Target, a thioredoxin-like protein in the BshC interaction network: MKEITTDQEWHDLFKQSDDGPVLLLKHSTTCPISAEAYDEFQSFINSSNENAHTYAMVKVIESRPVSNLISEELGVKHESPQLFILDKKQVKWVDSHFSITKKKIEKALA

Starting minibinder, 65 residues: DRFINIFYQLKSMLIIYKKQGASQDTLAEIIDELTAAIAAMRKMGYTGVPQEDYDEVESLKDEVL

The site on the target includes a largely nonpolar stretch at C31, P32 and I33, loops carrying V60 and I61, H78 to P81, and H97 and F98, and the charged helix residues E36 and R64. Binder helix 1 lies against P32, I33, E36 and F98, while helix 2 runs from R64 past S80 to F98. All structures and binding outcomes here are computed from models of the interface, not measured.

Problem: Binder L10, in helix 1, rests on target P32. Binder E33, in helix 2, contacts target C31, I33 and P81 and hydrogen-bonds to the backbone of I33 and S34. What does L10R/E33A do?

Solution: Predicted binding is far weaker, and the starting design stays. The candidate cannot be placed reliably on the target. Losing the backbone hydrogen bonds and putting a charge against a proline ring are both plausible causes.

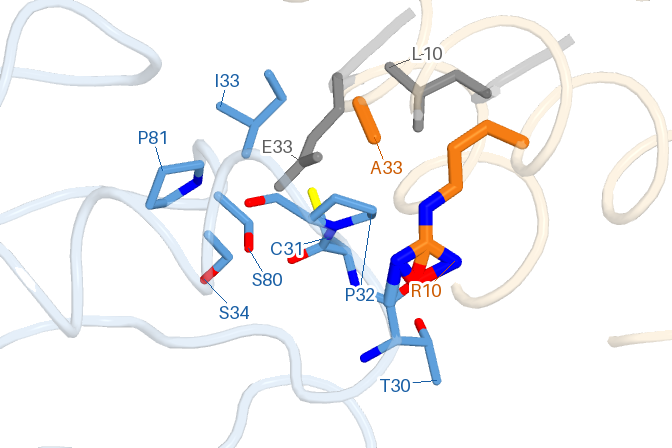
L10R/E33A near target C31, P32, I33 and S34, with old side chains gray, new ones orange and target residues blue. The close-ups each come from a single predicted structure, whose polar contacts are dashed; the discussion ignores those that don't recur across predictions.

Problem: In binder helix 1, Q9 lies against target P32 and Y17 grazes target T30. How does Q9R/Y17E fare?

Solution: Predicted binding is essentially unchanged, and the mutations are not kept. R9 only brushes target P32, and E17 has no lasting contact, which suggests that neither original contact contributes much.

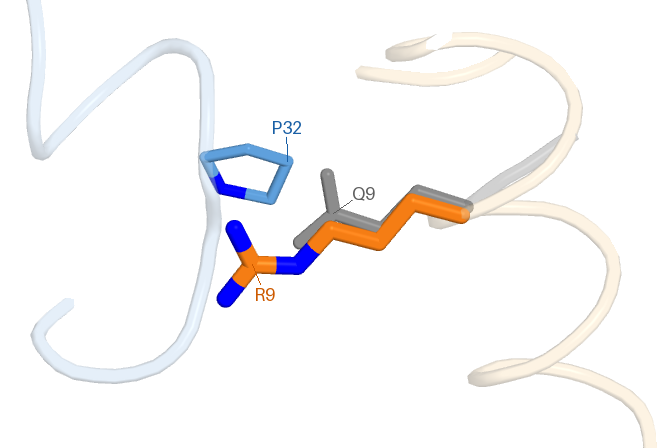
Binder mutation Q9R beside target P32.

Problem: Binder D25, in helix 2, lies against target R64 and forms a salt bridge with it, while binder E33 bonds to the target backbone. What follows from D25W/E33L?

Solution: The pair is computed to be strongly unfavorable and is dropped. No dependable model of the complex emerges. Neither new side chain can reproduce a carboxylate's interactions, so either loss could be responsible.

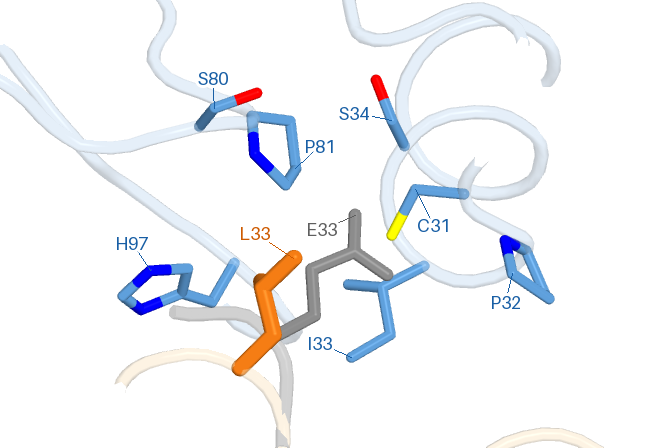
Binder mutation E33L among target C31, I33, S34 and P81.

Problem: In binder helix 2, E29 touches target V60, I61 and H78, pairs with R64 and hydrogen-bonds to H78 and S80. Binder A36 sits against target H97. What is the effect of E29L/A36E?

Solution: Predicted binding is much weaker than for the starting design, which stands. The candidate's position on the target is uncertain. Leucine may forfeit the polar network at position 29, or glutamate may fit poorly in the space alanine occupied.

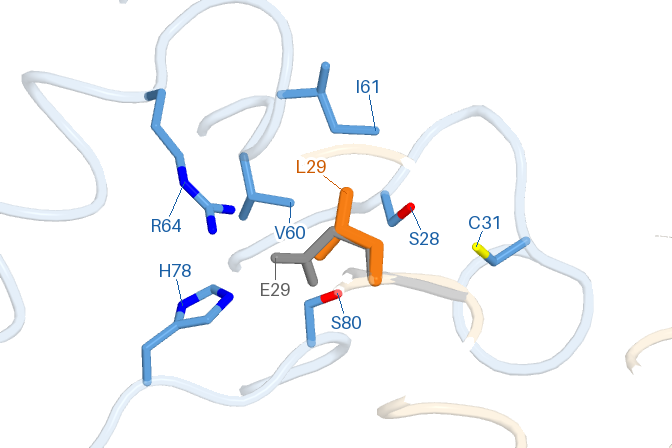
Binder mutation E29L, laid onto the earlier design's pose, with target I61, R64, H78 and S80.

Problem: Binder F3, in helix 1, leans on target F98, and binder M41, in helix 2, has no regular target contact. How does F3K/M41I compare?

Solution: Predicted binding is stronger, and this becomes the best design so far. K3 still meets target F98, presumably through the hydrocarbon part of lysine, and I41 stays off the interface. Binder R2 now lies against target E36, already its salt-bridge partner. That closer fit may help, but neither mutation can be credited alone.

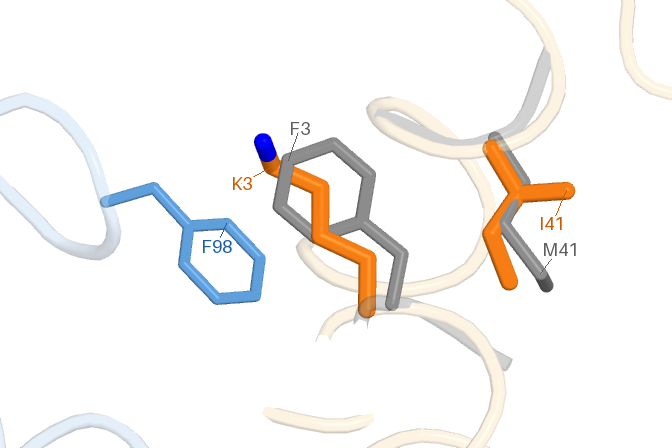
Binder mutations F3K/M41I with target F98.

Problem: Binder T26, in helix 2, skims target I61, while binder E29 reaches target V60, I61, R64, H78 and S80. What happens with T26L/E29D?

Solution: The change is computed to be favorable and is carried forward with F3K/M41I. L26 settles against target I61. D29 keeps the R64 salt bridge and H78 hydrogen bond but gives up its other contacts. Binder I6 gains contact with target P32, and binder D32 fits more closely against target E79 and H97. Leucine probably supplies nonpolar contact while the shorter acid preserves the useful polar links, though the two effects are not separated.

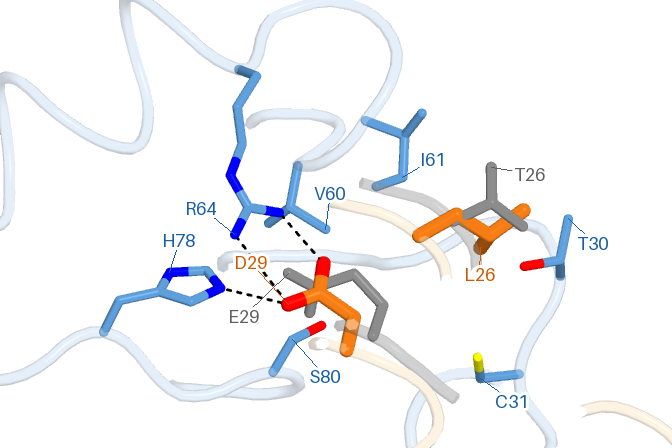
Binder mutations T26L/E29D facing target I61, R64 and H78.

Problem: Binder L10 now covers target P32 and I33, and binder A37, in helix 2, lightly touches target I33 and F98. What does L10G/A37S do?

Solution: Predicted binding is far weaker than for the best design so far, so both mutations are discarded. G10 makes no steady contact, while S37 keeps alanine's faint ones. Binder Q9 and M13 lose their contacts with target P32 and C31, respectively, and binder D25 loses its salt bridge to target R64. Glycine likely leaves a gap and loosens helix 1, although serine may contribute.

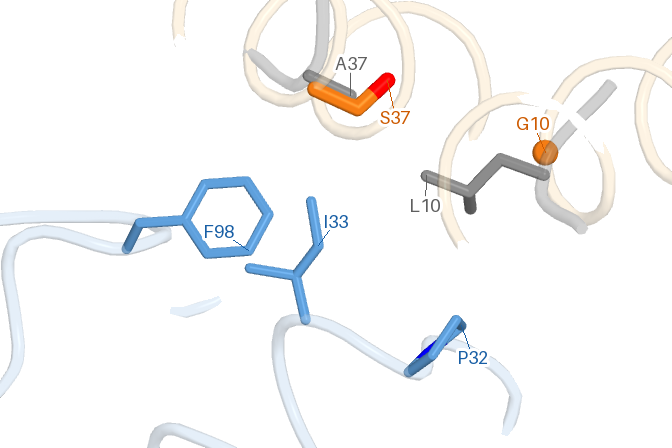
Binder mutations L10G/A37S with target P32, I33 and F98.

Problem: Binder D25 pairs with target R64, and its neighbor L26 rests on target I61. How does D25W/L26Y fare?

Solution: This candidate is computed to be highly unfavorable and is set aside. W25 lies against target I61 and R64, and Y26 contacts I61 and hydrogen-bonds to target T30. However, the salt bridges from binder positions 25 and 29 to R64 both disappear. The aromatic contacts apparently cannot make up for the lost charge pairing.

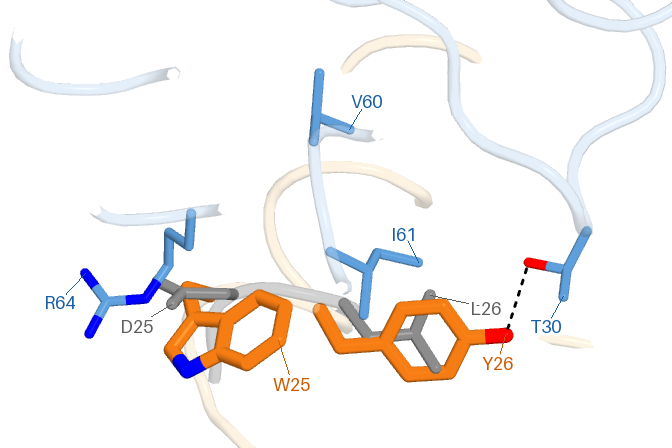
Binder mutations D25W/L26Y beside target T30, I61 and R64.

Problem: Binder L26 touches target I61. Binder D32, in helix 2, lies against target H97 and the like-charged E79, and hydrogen-bonds to H97 and the S80 backbone. What comes of L26F/D32E?

Solution: Predicted binding is weaker, and the best design so far stands. F26 contacts target T30 and I61, and E32 keeps all of aspartate's interactions. The contacts do not explain the decline, though the larger side chains may fit less comfortably.

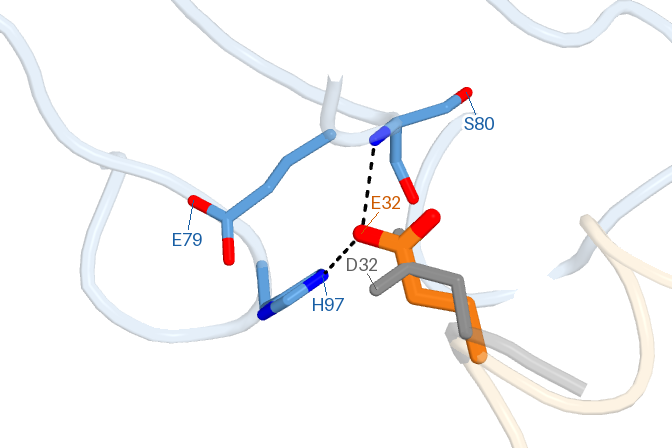
Binder mutation D32E with target E79, S80 and H97.

Problem: Binder E33 bonds to the backbone of target I33 and S34, and binder A40, farther along helix 2, meets target F98. What does E33D/A40G do?

Solution: Predicted binding is much weaker, and neither mutation is kept. The model finds no convincing bound arrangement. Aspartate retains the charge but may be too short to reach the backbone, while glycine removes a contacting methyl group and may destabilize the helix.

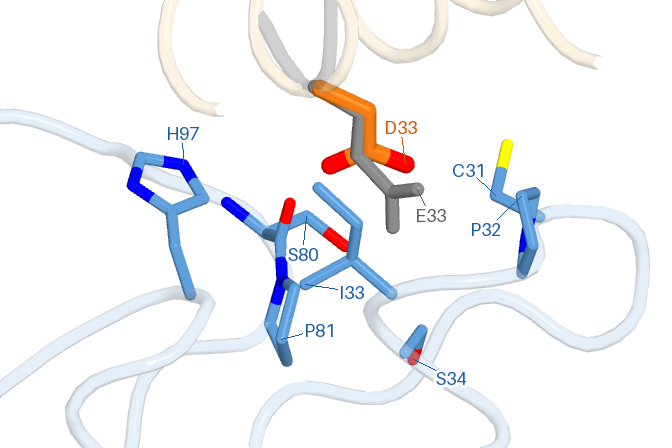
Binder mutation E33D, laid onto the earlier design's pose, with target C31, I33, S34 and P81.

Problem: Binder L10 sits on target P32 and I33, and binder A36 on target H97. How does L10M/A36V compare?

Solution: The pair is computed to be strongly unfavorable and is not retained. M10 contacts target C31 and P32 but leaves I33, and V36 touches target H97 and F98. Binder M13 loses target C31, and binder D32 parts from target E79. Both mutations keep nonpolar character, so shape may be the issue: methionine packs differently, and branched valine may nudge helix 2 away.

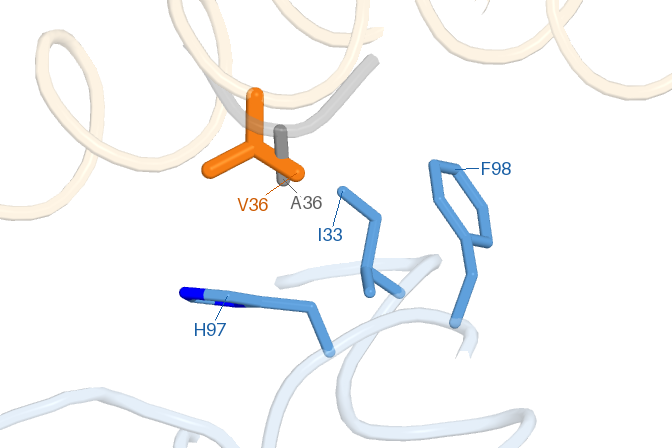
Binder mutation A36V near target I33, H97 and F98.

Problem: Binder D32 hydrogen-bonds to target S80 and H97, and binder A36 adjoins that same histidine. What is the effect of D32L/A36H?

Solution: Predicted binding is far weaker, leaving the best design so far in place. The modeled complex is too uncertain to show contacts. Leucine cannot form aspartate's hydrogen bonds, and a histidine at position 36 may crowd target H97.

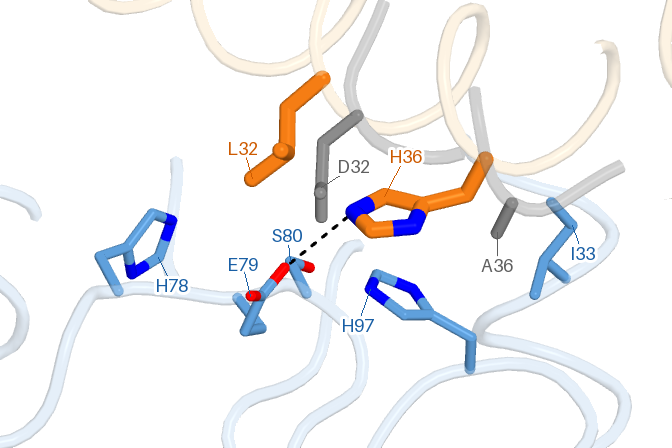
Binder mutations D32L/A36H with target E79, S80 and H97.

Problem: Binder I30, in helix 2, just reaches target C31. Binder E33 fits among target C31, I33 and P81 while bonding to the backbone. What happens with I30L/E33I?

Solution: The candidate is computed to be very unfavorable and is dropped. L30 remains marginal. The new isoleucine contacts target I33, H97 and F98, without the backbone hydrogen bonds. Binder Y17 gains a hydrogen bond to the target T30 backbone and binder A36 reaches target F98, but binder I6 and L10 come off target P32, and R2 no longer rests on target E36. This rearrangement suggests that glutamate at position 33 helps set the binder's position.

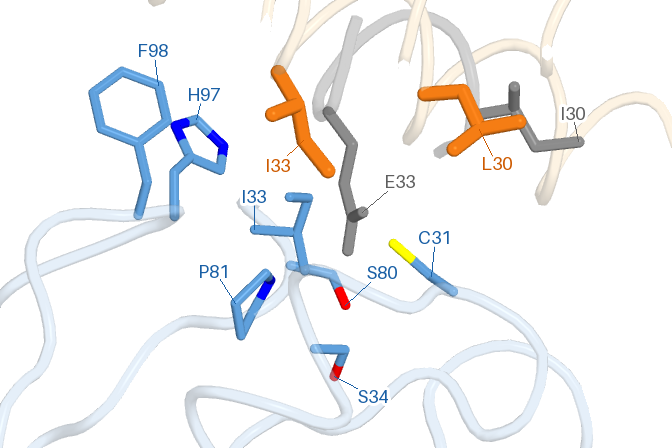
Binder mutations I30L/E33I among target C31, I33, H97 and F98.

Problem: Binder D1 and L65 lie in loops at the ends of the chain, and neither contacts the target consistently. What does D1S/L65Q do?

Solution: Predicted binding is stronger, and both mutations join the best design so far. S1 and Q65 also lack steady target contacts, so the interface offers no direct explanation. An indirect effect of charge or of the chain ends is possible.

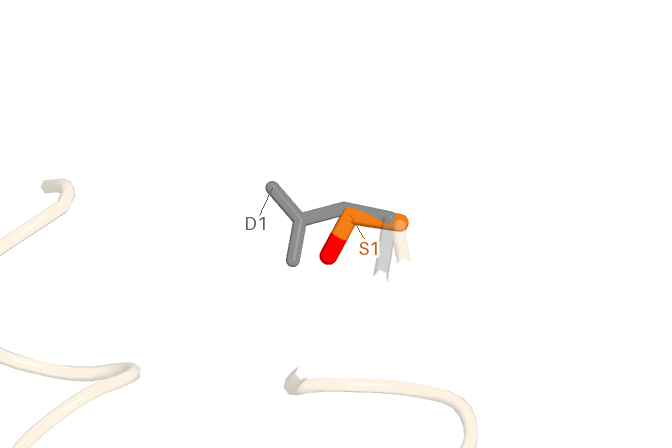
Binder mutation D1S, with no target residue near enough to be drawn.

Problem: Binder D25 forms a salt bridge with target R64, and binder D32 hydrogen-bonds to target S80 and H97 beside E79. How does D25I/D32L fare?

Solution: The change is computed to be unfavorable and is not kept. I25 lies against target I61 and R64, while L32 only brushes target H78, E79, S80 and H97. Losing the salt bridge and hydrogen bonds probably outweighs any relief from repulsion by E79.

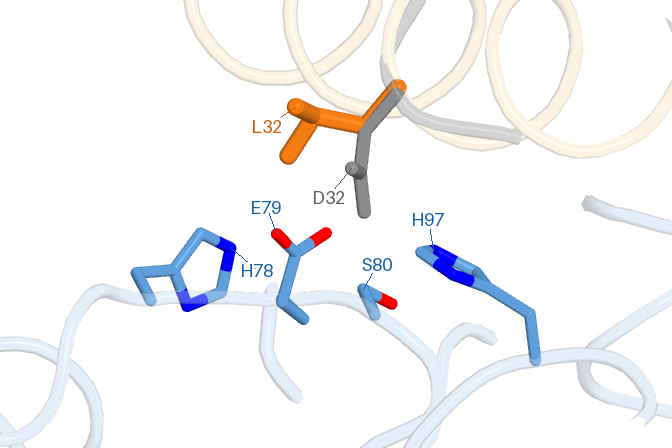
Binder mutation D32L near target H78, E79, S80 and H97.

Problem: Binder L26 now contacts target T30 and I61, and binder E33 holds the backbone of target I33 and S34. What follows from L26A/E33D?

Solution: Predicted binding is far weaker, and the candidate is discarded. A26 merely grazes target R64. D33 touches target C31 and I33 but loses P81 and the backbone hydrogen bonds. Binder M13, Y17 and D32 also lose their packing against target C31, T30 and E79, respectively. Charge alone seems insufficient at position 33, although removing leucine may share the blame.

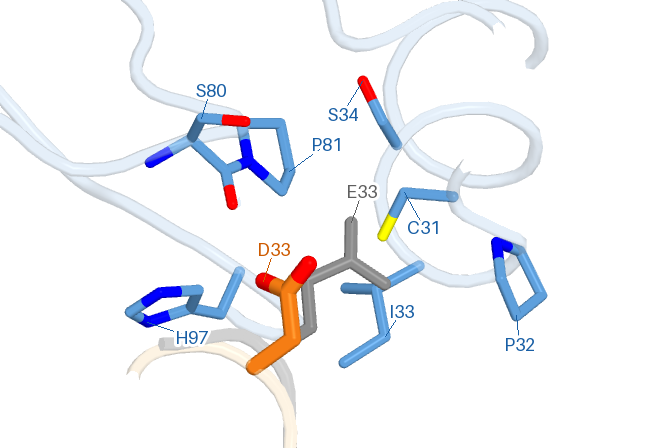
Binder mutation E33D with target C31, I33, S34 and P81.

The best design overall carries D1S/F3K/T26L/E29D/M41I/L65Q, and its predicted binding is far stronger than that of the start, with a confidently modeled interface.

Final sequence: SRKINIFYQLKSMLIIYKKQGASQDLLADIIDELTAAIAAIRKMGYTGVPQEDYDEVESLKDEVQ

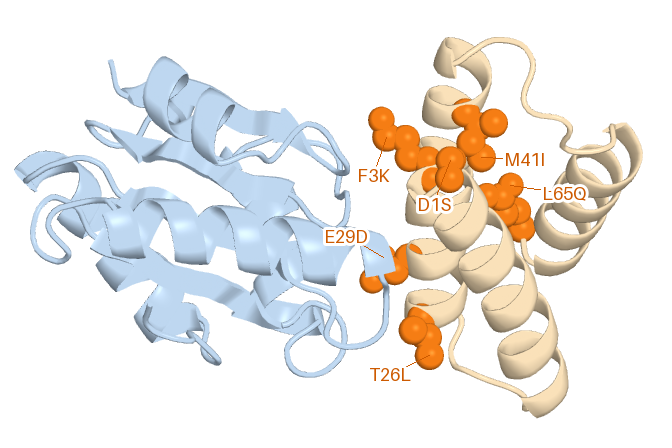
The whole final complex, with the target pale blue, the binder pale orange and side chains that differ from the start as orange spheres.

The predictions favor a helix 2 with acids of particular lengths, though every candidate pairs mutations, so preferences at single positions are inferred. The most consistent is glutamate at binder position 33, reaching the backbone of target I33 and S34: every candidate with alanine, leucine, isoleucine or aspartate there has far weaker predicted binding. Aspartates suit binder positions 25 and 29, opposite target R64, and position 32, opposite target S80 and H97.

Around these acids, the predictions favor well-fitted nonpolar side chains: binder L10 on target P32 and I33, binder L26 on target T30 and I61, and alanines at binder positions 36 and 40 against target H97 and F98. Binder position 3 accepts lysine against target F98, and positions 9 and 17 appear tolerant. They argue against trading the acids for hydrophobic residues, enlarging position 36, putting aromatics at position 26, or introducing glycine into the contacting helices.